Designing a minibinder against an Alteromonadaceae NADH-quinone reductase

The target is an NADH-quinone reductase from Alteromonadaceae, or possibly one domain of it, with this sequence: MPMKYYLSQLSPTQPIDQLTVLAHEMSLYLVKLSINGEEGILYAEDDRPMRFFNAMSIREAFSGFAVRESCMQHDTPYDEMIGNPQRPSSPVTLPFSIDTPY

The starting design is a helical minibinder of 79 residues: DLKEIIKIILLKILEREYKKSGIKNEPFYQELKQKIIYYYKNISDKYLIYFVRIMENELYDVFGKDIDLEFLIDLIKNQ

The two are predicted to dock like this:
Amino acid sequence: MPMKYYLSQLSPTQPIDQLTVLAHEMSLYLVKLSINGEEGILYAEDDRPMRFFNAMSIREAFSGFAVRESCMQHDTPYDEMIGNPQRPSSPVTLPFSIDTPY
Amino acid sequence: DLKEIIKIILLKILEREYKKSGIKNEPFYQELKQKIIYYYKNISDKYLIYFVRIMENELYDVFGKDIDLEFLIDLIKNQ
């Protein structure tokens, strides 16, 4: 089971090795963090994965942190849908900048 | 093809705004370019208006100005 990270429990002085935005639909994002070799999902205080609805809200949430690498990982449409169900698709990795544009 | 037309226009608008804004925005240009290309390949036509609205917001967030894409919405509605 992947580790849970809570934003309130993270220290800005501890670098995040990898921040991965998990895109499930056009505008629903979750965040996966890798810190010191330990990978986990960012959770909200209601103990559900924290949901973001635009890229800027993610950038704002992490604006005080040192993030070494970031990307976006998009689900592929392979599951129950019409297509090629015999060949599972790998997630698609797209560029994502965690810095705010200024 | 309507999706192809929308993709081409969005990419041209994105390139125009990037050229005005300078090299500091290159990571955001690449991010949005790849998002447009990905969604063109993967969304159904019924979500094109929603996609254009998302891109309108993304362009505002990156470039700090309201880039009116209503003409694309009108184009989609007239198909």

Much of the target's site consists of loops, which carry Met26, Ser27 and the stretch from Pro95 to Pro101. Strands supply Tyr29, His74, Val92 and Leu94, and a helix adds Met56 and Arg59. The binder meets this surface with its second and third helices and the loop between them.

All structures here, and all gains, losses and unchanged results, are computed rather than measured. Each trial mutates the working design, meaning the best so far, and is compared with it.

Trial 1. E31F/Y38D/V62D is predicted to impair binding. Binder Glu31 forms a salt bridge with target Arg59, which phenylalanine cannot do, while aspartate at 38 puts a charge where a ring lay against target His74, Val92 and Leu94. Either could be costly, but the variant cannot be placed reliably, and the share of V62D at the interface's edge is unknown.

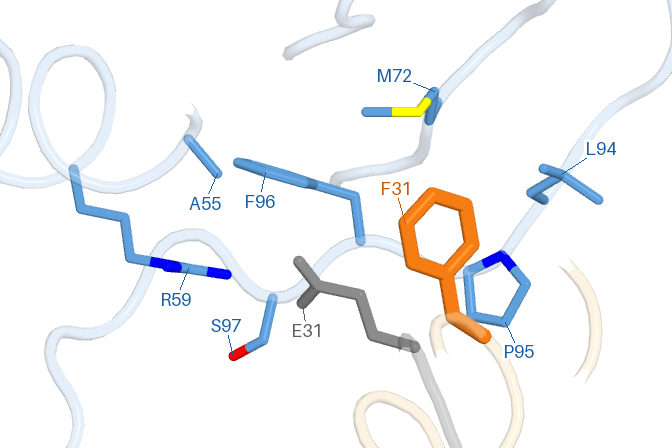
E31F, with the old side chain in gray, the new one in orange and target residues including Arg59, Pro95 and Ser97 in blue. Only one of the repeated predictions is pictured each time, with dashes for its possible hydrogen bonds; a bond that most other predictions lack is treated as absent in the text.

Trial 2. With K24R/Y38R/Y50H, the modelled interaction gets weaker. No dependable binding mode emerges. Binder Lys24 only grazes the target, so likelier causes are a charged arginine facing the target's nonpolar Val92 and Leu94, or loss of the hydrogen bond from binder Tyr50 to target Ser27. The starting design stays.

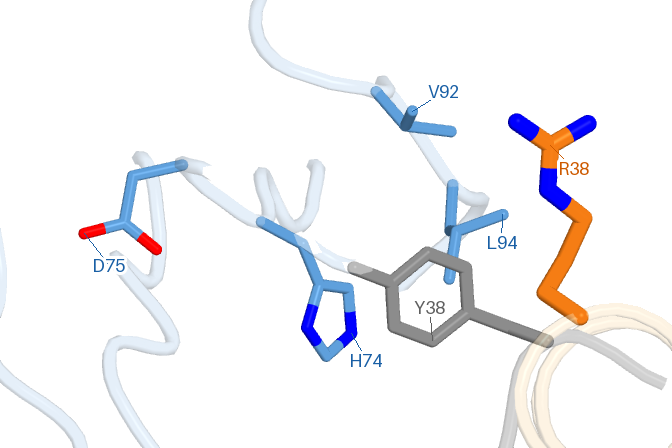
Y38R beside target His74, Asp75, Val92 and Leu94.

Trial 3. The predicted effect of F28Y/Y50E/I54H is positive. Binder Tyr28 keeps a ring against target Arg59, Ser97 and Pro101 and adds a hydrogen bond to the Asp99 backbone, a plausible use for its hydroxyl. Binder Glu50 and His54 still rest on target Met26, although position 50 loses its bond to Ser27 and binder Ile43 slips off Met26. Credit cannot be divided, and all three mutations carry forward.

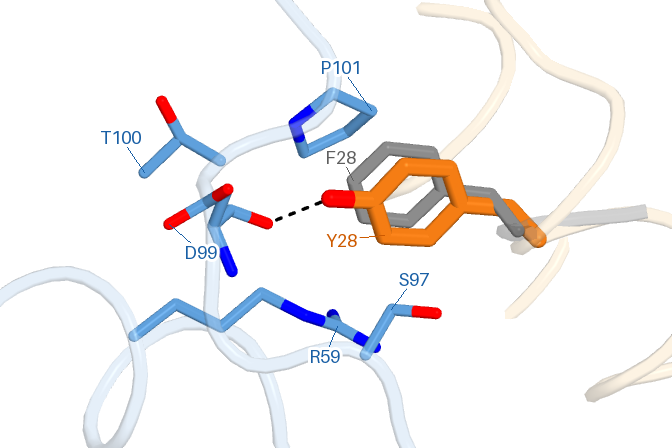
F28Y with target Arg59, Ser97, Asp99 and Pro101.

Trial 4. Y28H/Y38F/Y39R weakens the modelled interaction. In the working design all three tyrosines make hydrogen bonds to the target: Tyr28 to the Asp99 backbone, Tyr38 to the Asp75 backbone and Tyr39 to His74. Replacing them together may disturb too much bonding and packing, though the variant's placement is too uncertain to tell which matters.

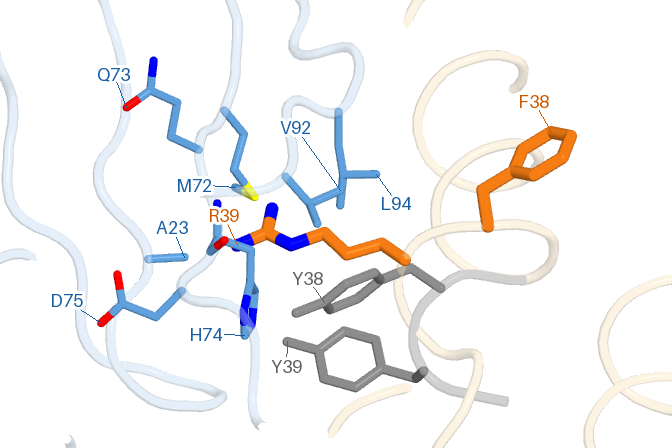
Y38F/Y39R near target Met72, His74, Asp75 and Leu94.

Trial 5. I13S/N25K/Y38F is predicted to improve binding greatly. Binder Lys25 hydrogen-bonds to the backbone of target Pro101, which asparagine only brushed. Binder Phe38 gives up the bond to target Asp75 but still covers His74, Val92 and Leu94, suggesting that this patch mainly needs the ring. Binder Ile43 returns to target Met26, and position 13 has no lasting contact before or after. The three mutations join the working design as a set.

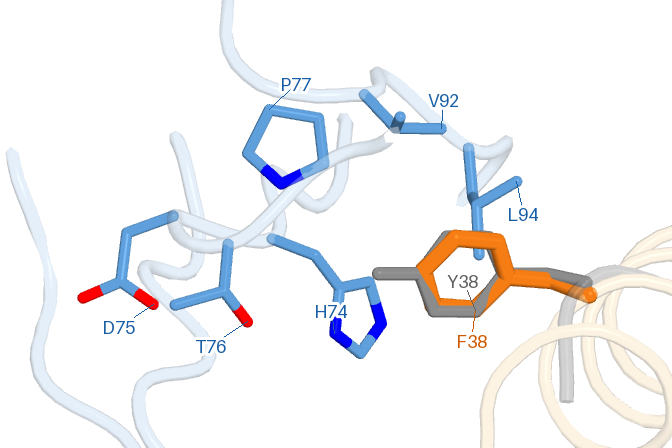
Y38F against target His74, Asp75, Val92 and Leu94.

Trial 6. The modelled interaction gets stronger with K12E/Q30E. The contacts do not explain why: binder position 12 stays off the target, and position 30 merely skims target Pro95 either way. The added negative charge might help, but that is conjecture. Both mutations are kept.

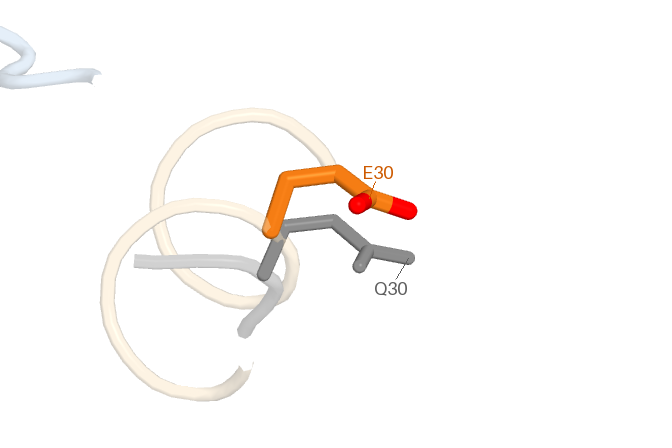
Q30E, with no target residue near enough to draw.

Trial 7. F51M/N57Q/D61G has a strongly negative predicted effect. Binder Met51 keeps the contact with target Met26, and the backbone of binder Gln57 bonds to target Asn54, but Gly61 lacks the side chain that lay against target Met56. The binder shifts, gaining packing around target Pro101 while its Lys25 and Tyr39 lose their hydrogen bonds. Glycine may also loosen the third helix.

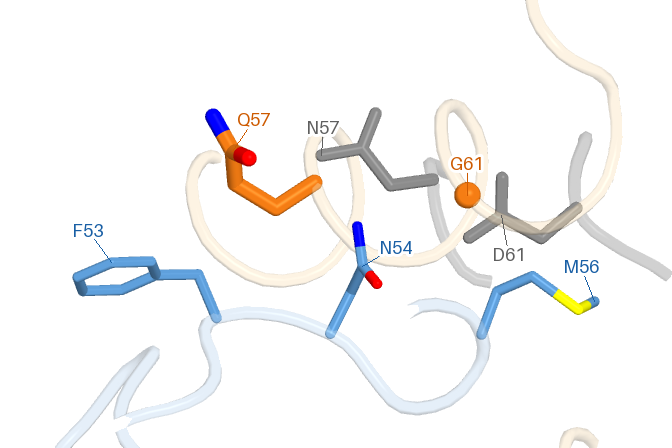
N57Q/D61G beside target Phe53, Asn54 and Met56.

Trial 8. S44P/D61G makes the modelled interaction much weaker. Proline in the binder's loop removes only a faint contact with target Asp79, while glycine again gives up the packing on target Met56. Despite gains elsewhere, binder Lys25 loses its bond to target Pro101 and binder Phe51 leaves target Met26. Suspicion falls on the recurring D61G, though proline could also distort the loop.

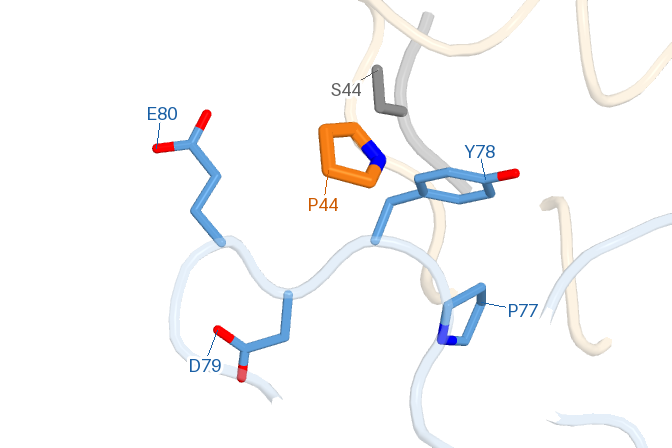
S44P near target Pro77, Tyr78, Asp79 and Glu80.

Trial 9. Y47N/F51M/D61G is predicted to impair binding severely. Binder positions 47 and 51 meet target Met26 much as before, the first only lightly. The clearer losses are once more position 61's packing on target Met56 and binder Lys25's hydrogen bond, and new contacts with target Ser97 and Pro101 apparently do not compensate.

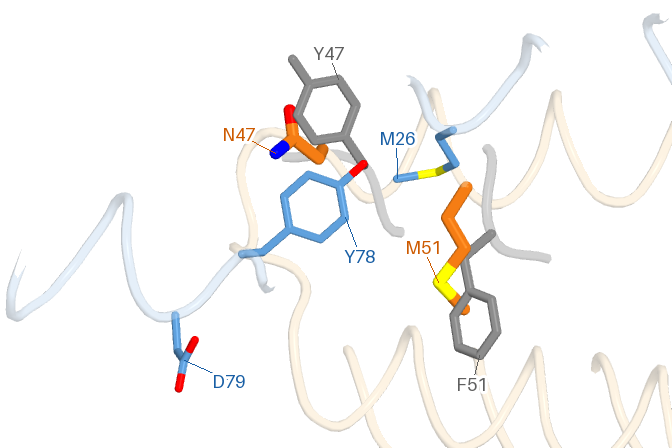
Y47N/F51M with target Met26, Tyr78 and Asp79.

Trial 10. With Y28F/Y39F/E58K, the modelled interaction gets far weaker. No trustworthy complex results. Removing two hydroxyls would plausibly cost the bonds from binder Tyr28 to the target's Asp99 and Thr100 backbone and from binder Tyr39 to target His74. The starting design docks with Phe28, however, so Y39F or the charge reversal near target Tyr29 and Ala55 probably contributes.

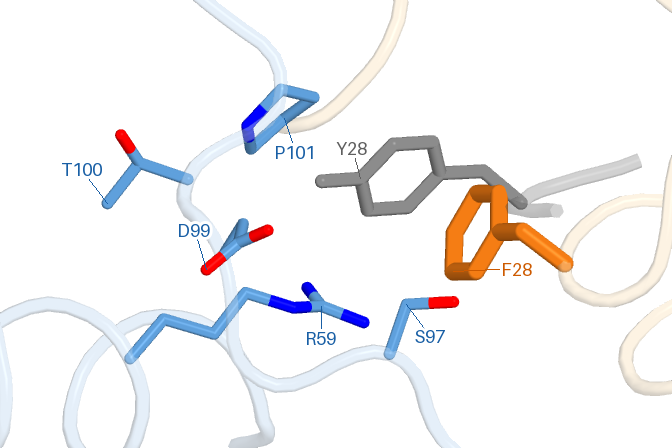
Y28F among target Arg59, Asp99, Thr100 and Pro101.

Trial 11. For E31D/E50Q/D61T, the predicted effect is sharply negative. Aspartate keeps the charge of binder Glu31 but may be too short to reach both target Arg59 and the Ser97 backbone. Branched threonine is a poor fit for helices, and E50Q removes a charge beside target Met26. Without a reliable placement, these remain only candidate causes.

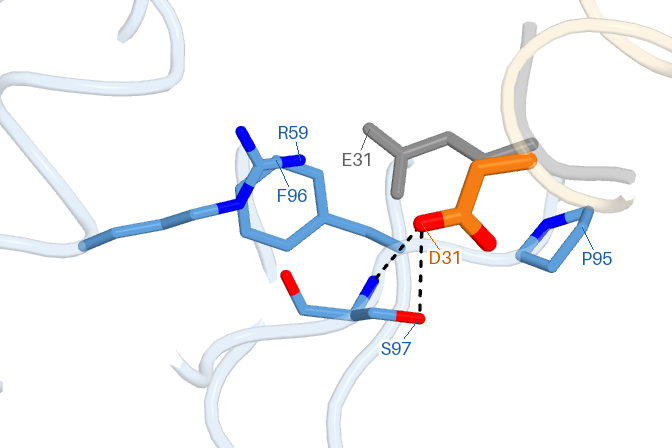
E31D with target Arg59, Pro95, Phe96 and Ser97.

Trial 12. N42P/Y47H/D61E greatly weakens the modelled interaction. Binder Glu61 still reaches target Met56, and positions 42 and 47 lose only glancing contacts. Yet the binder moves: its Tyr40 meets target Pro77, while its Phe38 leaves target His74 and Val92 and its Tyr39 loses the bond to His74. Proline may deform the end of the second helix, though it is not tested separately.

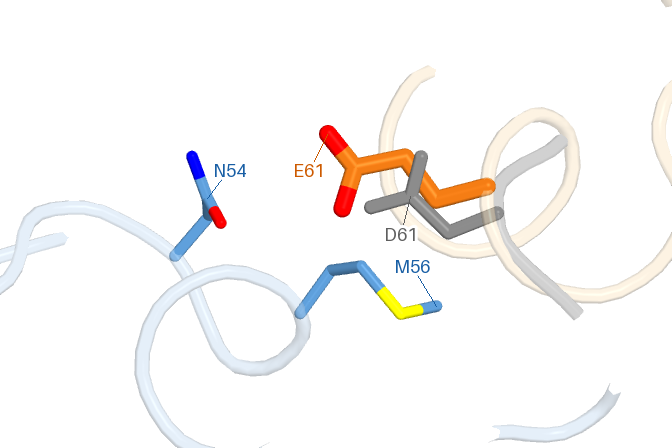
D61E beside target Asn54 and Met56.

Trial 13. K35F/Y39F/E50L is predicted to impair binding markedly. Binder Lys35 hydrogen-bonds to target Tyr29 and lies along Met72, while binder Tyr39 bonds to target His74. Phenylalanine side chains can make neither bond, and leucine beside target Met26 does not rescue the design. These polar groups seem useful, although the variant's own contacts cannot be read with confidence.

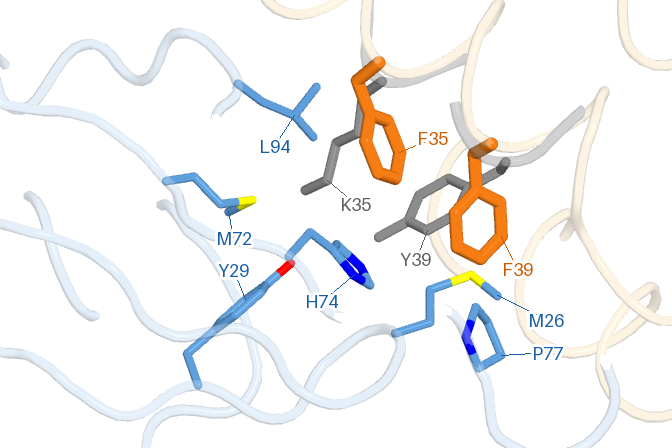
K35F/Y39F near target Met26, Tyr29, Met72 and His74.

Trial 14. Y47N/N57Q leaves predicted binding about the same. Binder position 47 loses a marginal contact with target Met26, and position 57 has no persistent contact in either form, which fits two tolerant positions. Neither mutation is adopted.

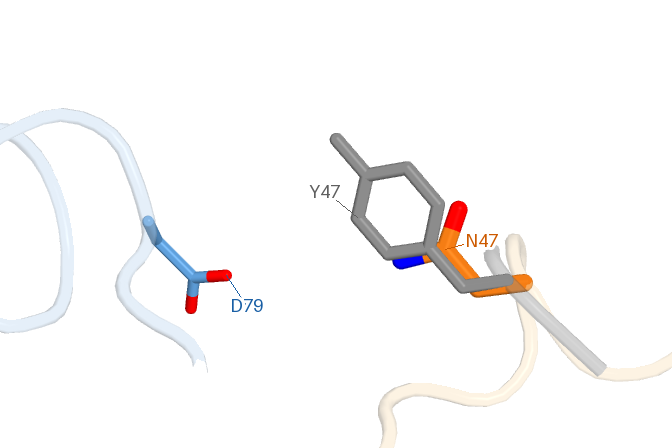
Y47N with target Asp79.

Trial 15. The modelled interaction gets much weaker with N57Q/D61G. Packing on target Met56 fades, binder Lys35 leaves target Met72 and binder Tyr39 loses its bond to target His74, despite new hydrogen bonds to target Asn54, Ser97 and Ser27. Since N57Q is tolerated in trial 14, D61G is the likely cause, perhaps through lost packing or a more flexible helix.

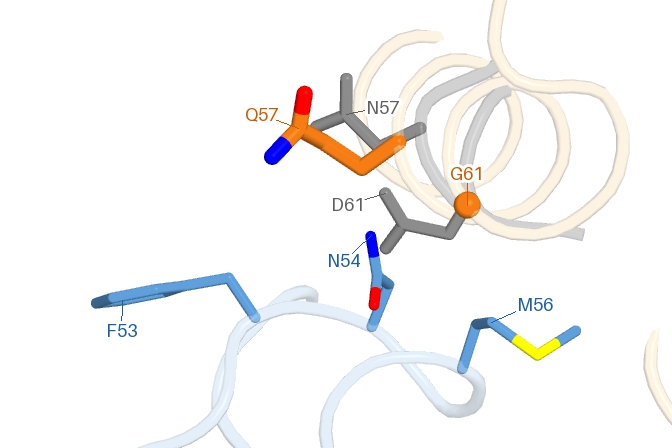
N57Q/D61G with target Phe53, Asn54 and Met56.

Trial 16. Y28N/K35W/N42Y has a large negative predicted effect. It removes the binder ring lying on target Arg59, Ser97 and Pro101, puts a bulky indole in place of the lysine bonded to target Tyr29, and enlarges a residue that skims target Thr76 and Pro77. Lost packing and crowding are both possible, but there is no credible docked structure to distinguish them.

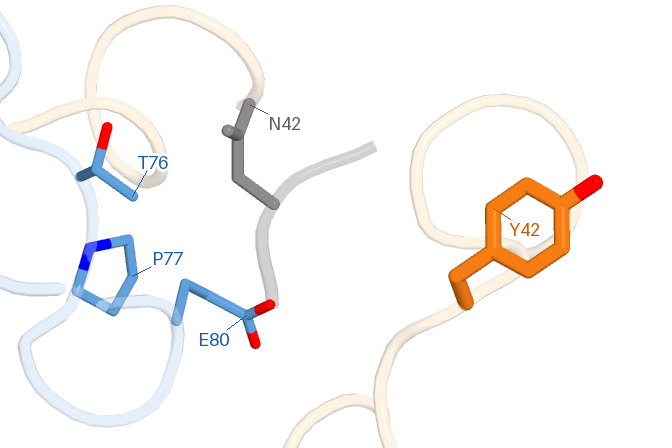
N42Y near target Thr76, Pro77 and Glu80.

The best design overall is the one from trial 6, carrying K12E/I13S/N25K/F28Y/Q30E/Y38F/Y50E/I54H. Its interface is confidently modelled, and it is predicted to bind far better than the start. Its sequence is: DLKEIIKIILLESLEREYKKSGIKKEPYYEELKQKIIFYYKNISDKYLIEFVRHMENELYDVFGKDIDLEFLIDLIKNQ

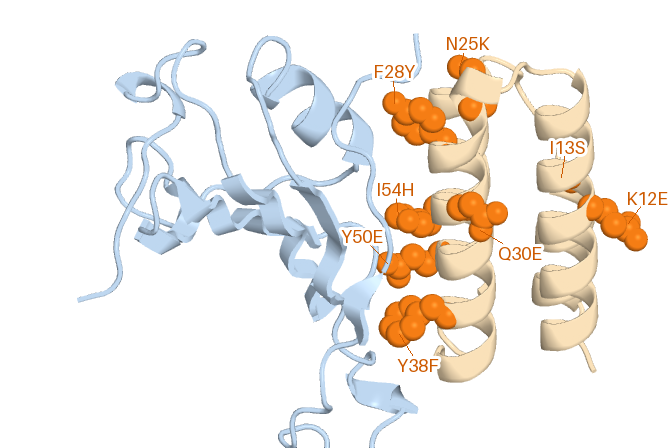
The final complex, with the target in pale blue, the binder in pale orange and side chains that differ from the start as orange spheres.

The predictions favor a second helix that combines aromatic packing with well-placed polar groups, though these preferences are inferred from mutations made in combination. Binder position 28 suits tyrosine, which lies on target Arg59, Ser97 and Pro101 and bonds to the nearby backbone. Position 31 suits glutamate, paired with target Arg59, and position 38 a ring over target His74, Val92 and Leu94, for which phenylalanine suffices. Binder Lys25, Lys35 and Tyr39 supply hydrogen bonds to the target's Pro101 backbone, Tyr29 and His74, respectively.

They also favor surrounding target Met26 with binder Tyr39, Ile43, Glu50, Phe51 and His54, and keeping binder Asp61 against target Met56. The clearest thing to avoid is glycine at 61, and variants with threonine or glutamate there also fare poorly. With less certainty, the predictions disfavor a charge at 38, a shorter or nonpolar residue at 31, aromatics at 35, loss of the tyrosine at 28 or 39, and proline at 42 or 44.